User: The target is a nuclear transport factor 2 family protein from Streptomyces.

Target sequence: MSPSRHTPAQDRLADLADLADRLELAELTARLGHWLDDKAFDDTASLFTPGVVGEFPGGAVEGAAALAAHARGSHAADVTTHHATAGVAVTLDGDEATVRATQTVTFNKPGPSGEPDFTVGERYDLRALRTPGGWRFTRIHVHPVWRS

Starting minibinder: SELAEVVEELIEKLQSGEIILIGQAENSSKAAEALEALNEAVEELDEAMEEYMEENGNEEAESARPLVIYVLENSDDVEEVVEALEELLELVQ

Backbone model:
Amino acid sequence: MSPSRHTPAQDRLADLADLADRLELAELTARLGHWLDDKAFDDTASLFTPGVVGEFPGGAVEGAAALAAHARGSHAADVTTHHATAGVAVTLDGDEATVRATQTVTFNKPGPSGEPDFTVGERYDLRALRTPGGWRFTRIHVHPVWRS
Amino acid sequence: SELAEVVEELIEKLQSGEIILIGQAENSSKAAEALEALNEAVEELDEAMEEYMEENGNEEAESARPLVIYVLENSDDVEEVVEALEELLELVQ
């Protein structure tokens, strides 16, 4: 009748592990925005599994190299972007997780301009997997909601 | 200008299907080919814009480029992409 028994200390450790996972996933989601703004496209292993899938209105790409190539194509070196990530919600399921977030991105030319060239409001639906090196995204699904 | 010629050629390639949007590809291998072709087009556009700006200082055209790049990589609607390219073309002719 009793399920697997846990002591109070074991319950506390499980709660701390759950919180640590949620914090790590929230940080990973923020690092995705920094990765885009820093144009750190030569580094995929810190964020993605090798088989990550990117999905967006223009289609889908498979693999970390293709995802980075898509990001590089979308984020020209002389265009400054600002990805503001918010509304991060994590759902854990063992070694898998989903993350939902919102992101507002501005595209800005370098120089004295006071206004962005354009802005996109996006919703991200992300999937992640626990790996030996930590959590990594397995799916990036981008939903533009508005654009100005 | 060379920029205007690059933009005109890209419009023609999108309308003819010589270059396709990623979402028009029927499988992941074709999507990767489409992405490669689009990234090459973006590089050509960026190079032409740089040369154009050395002579012209057209801030309005430079400000239009990020949207053009964005829709090339992120739109599933060829007409939307062509419209963005046509707007850029009007600014640089």

Reply: Every structure here, and every gain, loss or tie, is a computed estimate rather than a measurement.

User: What does S63R+I69T do to the binder?

Reply: It scores level with the start, which remains the running best. Both replacements sit in helix 3. Binder S63 hydrogen-bonds to target K109 and D117, whereas arginine forms a salt bridge with D117 alone. Binder I69 rests against target S74, while the smaller threonine only grazes target G73. Gains and losses may cancel.

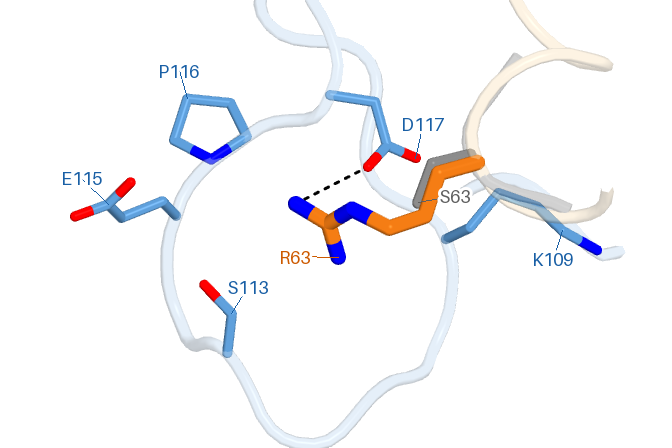
S63R near target K109 and D117, with the old side chain gray, the new one orange and target residues blue. Here and below, any dashes link polar atoms that lie close in one sampled model; a bond that most other predictions lack is treated as absent in the text.

User: What about L35R, in helix 2?

Reply: It scores far below the start. The leucine lies against A66, A69 and H70 of a target helix. With arginine, the model cannot place the binder reliably, perhaps because a long, charged side chain fits poorly on this largely nonpolar patch.

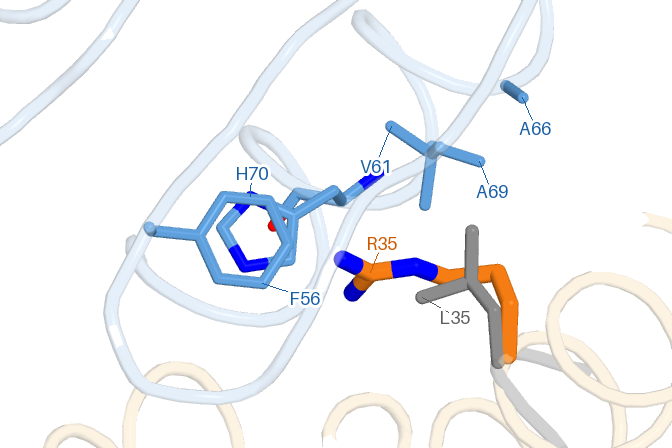
L35R laid onto the earlier pose, near target A66, A69 and H70.

User: And L67V, in helix 3?

Reply: This candidate is less likely to bind, by the model. Leucine touches target F118 and R147, but the shorter valine reaches only F118, and binder P66 loses its own contact with that ring. Reaching R147 may matter here.

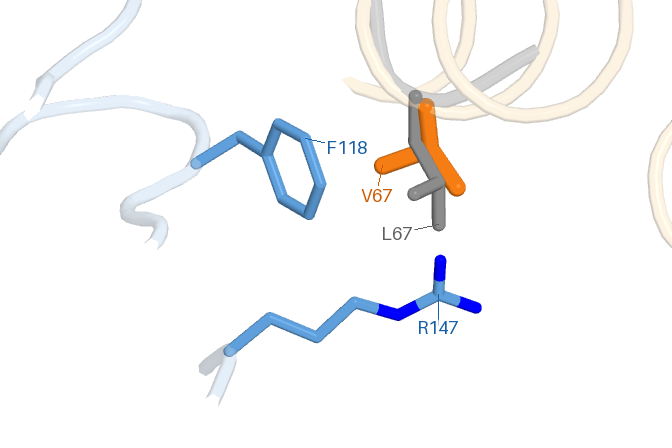
L67V beside target F118 and R147.

User: How does S75Y+E80Y fare?

Reply: It falls far below the start and has no dependable pose. Binder S75, in a loop, only brushes target P57 and G58, while E80 in helix 4 pairs with target R147. Crowding at the loop or losing the salt bridge could be responsible.

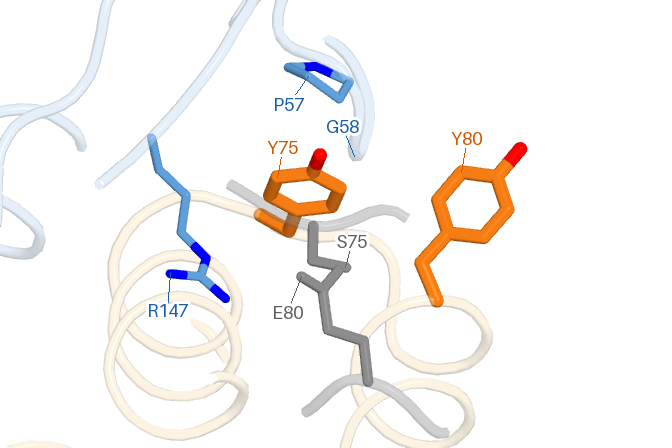
S75Y+E80Y with target P57, G58 and R147.

User: What happens with L67E?

Reply: By the model it is more likely to bind, and it becomes the running best. Glutamate keeps leucine's contact with target F118 and adds a salt bridge to target R147. That charge pairing probably outweighs the lost contact between binder P66 and target D117.

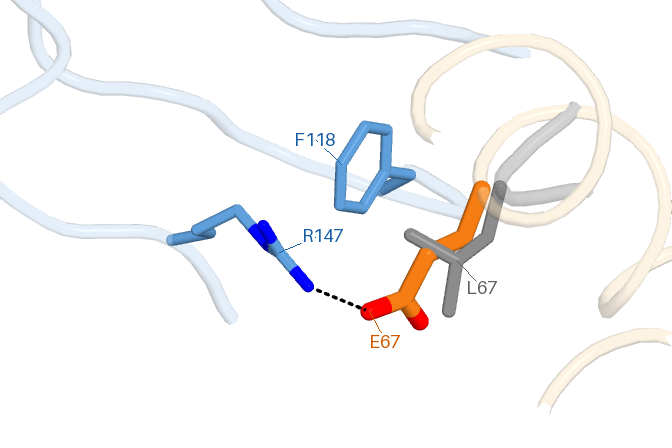
L67E beside target F118 and R147.

User: With E67 in place, what does G23W do?

Reply: The candidate scores far below the running best, with no trustworthy placement. Binder G23 lies in a loop and makes a backbone-to-backbone hydrogen bond with target G58. Such a close approach may leave no room for tryptophan, or may need glycine's flexibility.

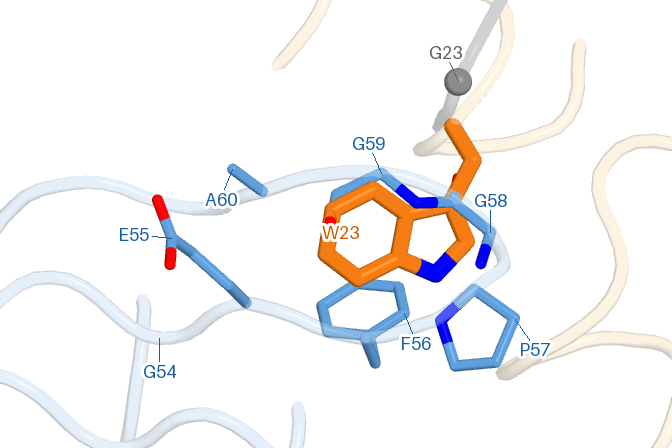
G23W laid onto the earlier pose, near target F56, P57, G58 and G59.

User: What about S63H?

Reply: It scores below the running best. Histidine keeps serine's hydrogen bond to target D117 but drops the one to target K109. Nearby, binder E59 loses its salt bridge to K109, and the binder's positive R65 ends up close to that lysine. These less favorable electrostatics may explain the decline.

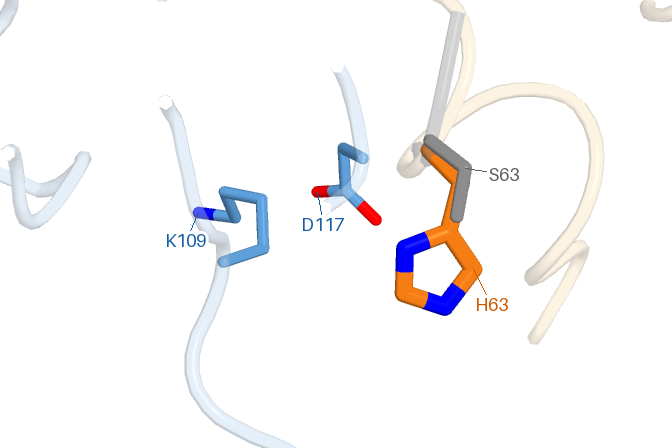
S63H beside target K109 and D117.

User: And E67D+N74H?

Reply: The model makes this pair far less likely to bind and finds no reliable pose. Aspartate keeps the charge of binder E67 but has less reach toward target R147. Histidine replaces a helix 3 asparagine that hydrogen-bonds to target H70, S74 and, through its backbone, G58. Either replacement could be responsible.

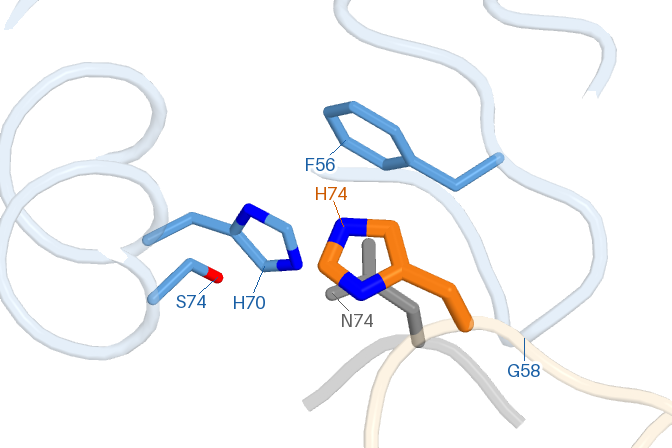
N74H among target F56, G58, H70 and S74.

User: What does Y70E do?

Reply: It scores far below the running best, and its placement is uncertain. This helix 3 tyrosine lies against F118, V120 and R147 on the target's strands. Glutamate might in principle pair with the arginine, but it removes a broad ring and brings charge to two hydrophobic residues, which probably costs more.

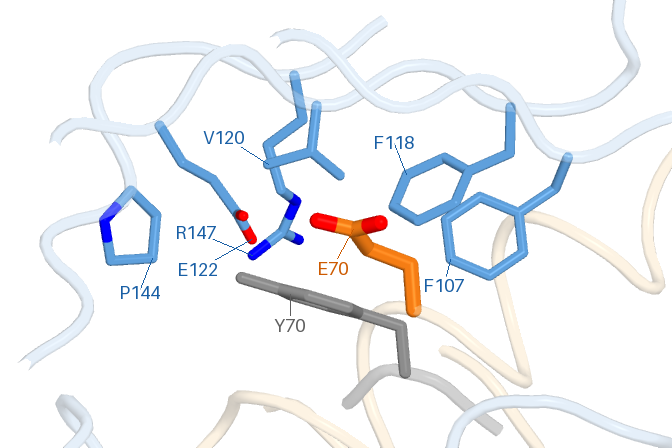
Y70E laid onto the earlier pose, near target F118, V120 and R147.

User: How about E67W?

Reply: It is less likely to bind than the running best, by the model. Tryptophan touches target F118 and R147 but cannot form glutamate's salt bridge. Binder E59 and R65 also lose their bridges to target K109 and D78. Bulk seems a poor substitute for charge here.

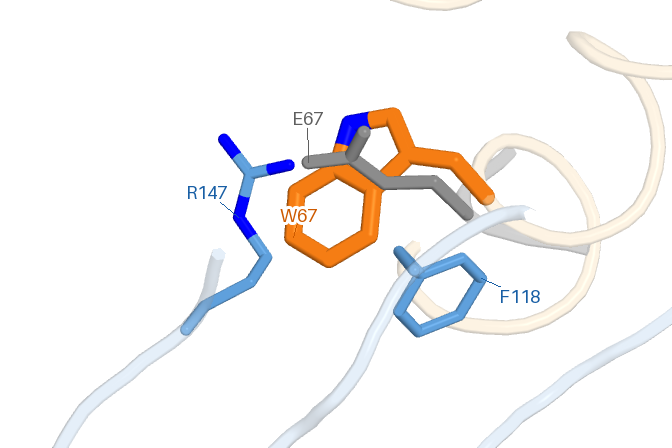
E67W beside target F118 and R147.

User: What comes of P66H+D76H?

Reply: The pair lands far below the running best, without a credible pose. Binder P66 in helix 3 touches target F107, and the loop residue D76 touches target P57. A polar ring may suit either spot poorly, but the two effects cannot be separated.

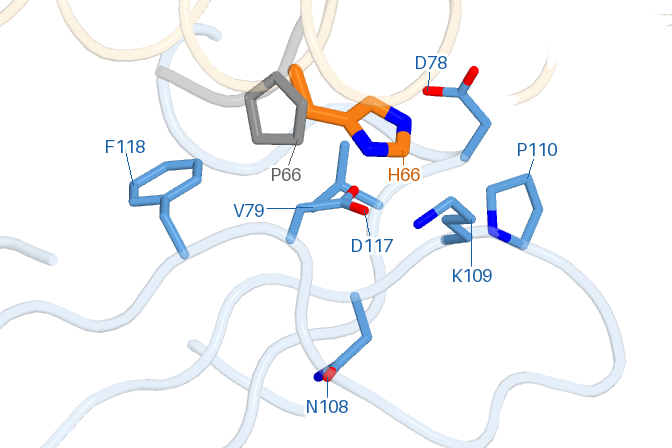
P66H near target V79, D117 and F118.

User: And P66A by itself?

Reply: It too scores far below the running best, and the model cannot settle on a pose. Alanine has less nonpolar surface than proline and may be too small to maintain the packing against target F107.

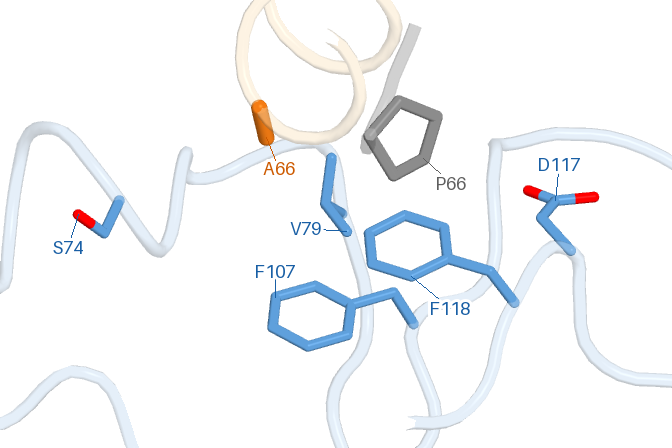
P66A near target V79, F107 and F118.

User: What about P66I+E73F?

Reply: This candidate scores above the running best and takes its place. Where proline touches only target F107, isoleucine contacts V79, F107, D117 and F118. Further along helix 3, phenylalanine keeps glutamate's backbone hydrogen bond to target H70 and its contacts with G73 and S74, and now also lies against H70. Target K109 meanwhile trades its bonds with binder E59 and S63 for a salt bridge with binder E62. Fuller nonpolar packing plausibly explains the gain, though neither replacement can be credited alone.

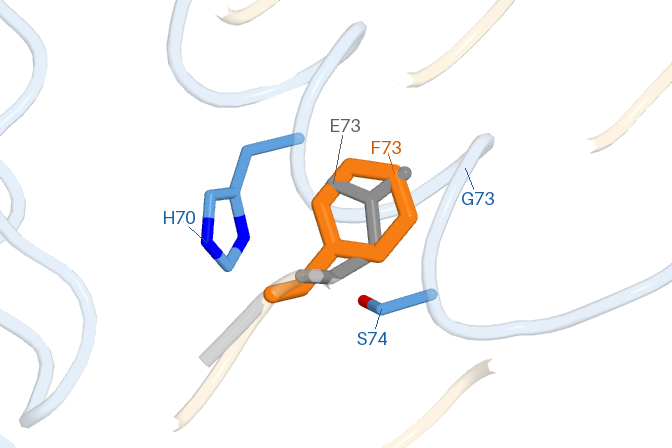
E73F beside target H70, G73 and S74.

User: Building on E67, I66 and F73, what does S28I+N74Y do?

Reply: It scores about even with the running best, which stays. In helix 2, isoleucine touches target E62 just as serine does. Binder N74 by now only skims target F56, P57 and G58, whereas tyrosine nestles against target F56, H70, S74, V142 and P144. However, binder G23 loses its backbone bond to target G58, which may offset the added packing.

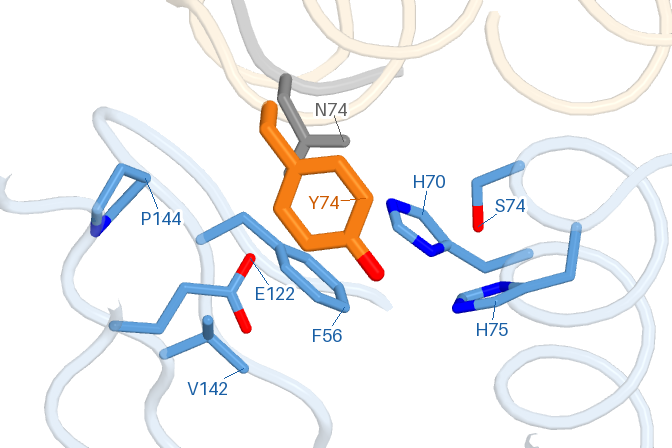
N74Y among target F56, H70, S74, V142 and P144.

User: And A31G, in helix 2?

Reply: The model sees essentially no change, so it is not carried forward. The alanine hardly reaches target A60, and glycine makes no lasting contact. Binder S28 also slips off target E62, suggesting that neither contact contributes much.

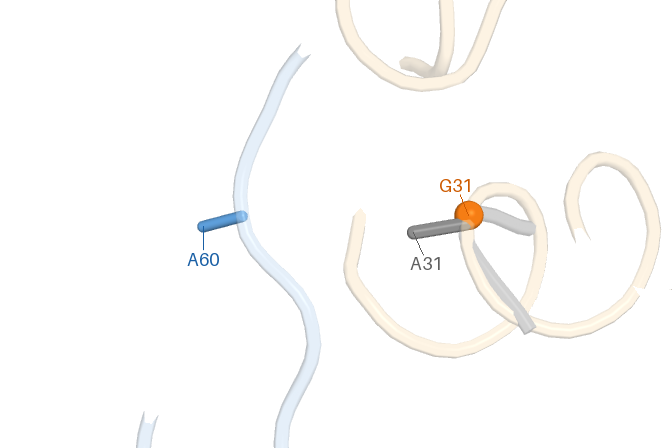
A31G near target A60.

User: What about A31G+N39V?

Reply: Together they score far below the running best. Binder N39, in helix 2, hydrogen-bonds to the backbone of target A69 and G73. Valine's side chain cannot do that and only grazes A69. Since A31G alone is neutral, N39V is the likely cause, though glycine could compound it.

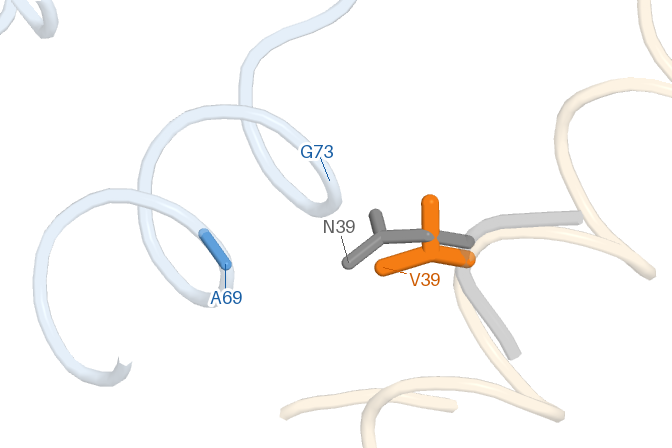
N39V near target A69 and G73.

User: Which design is best overall, and what does this target want?

Reply: The best carries P66I+L67E+E73F and is far more likely to bind than the start, by the model, with a confidently predicted interface.

Final sequence: SELAEVVEELIEKLQSGEIILIGQAENSSKAAEALEALNEAVEELDEAMEEYMEENGNEEAESARIEVIYVLFNSDDVEEVVEALEELLELVQ

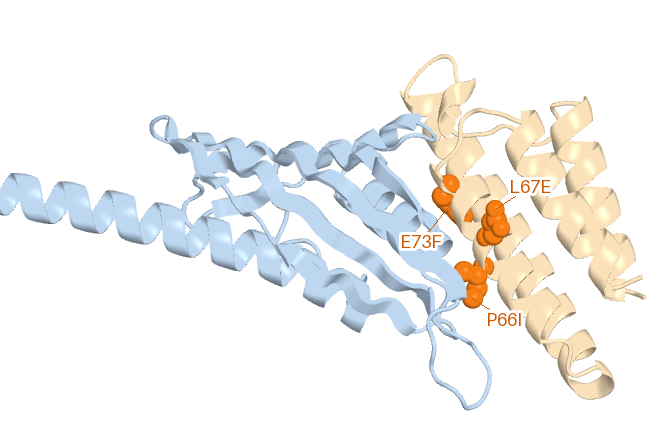
The final complex, with the target pale blue, the binder pale orange and side chains that differ from the start as orange spheres.

The predictions favor a helix 3 that combines nonpolar packing with well-placed charge. Binder I66 and Y70 cover the target patch formed by V79, F107, F118 and V120, while F73 lies against target H70, G73 and S74. Glutamate is the preferred residue tried at binder position 67, pairing with target R147, as binder E80 also does. Outside helix 3, the model favors glycine at 23 for a close backbone approach to target G58, leucine at 35 against the target helix, and asparagine at 39 to hydrogen-bond to that helix's backbone.

The predictions argue against charge at binder positions 35 and 70, bulk at 23, alanine at 66, histidine at 63 and valine at 39. Positions 28 and 31 appear more tolerant, and extra contact, as with tyrosine at 74, does not guarantee a predicted gain.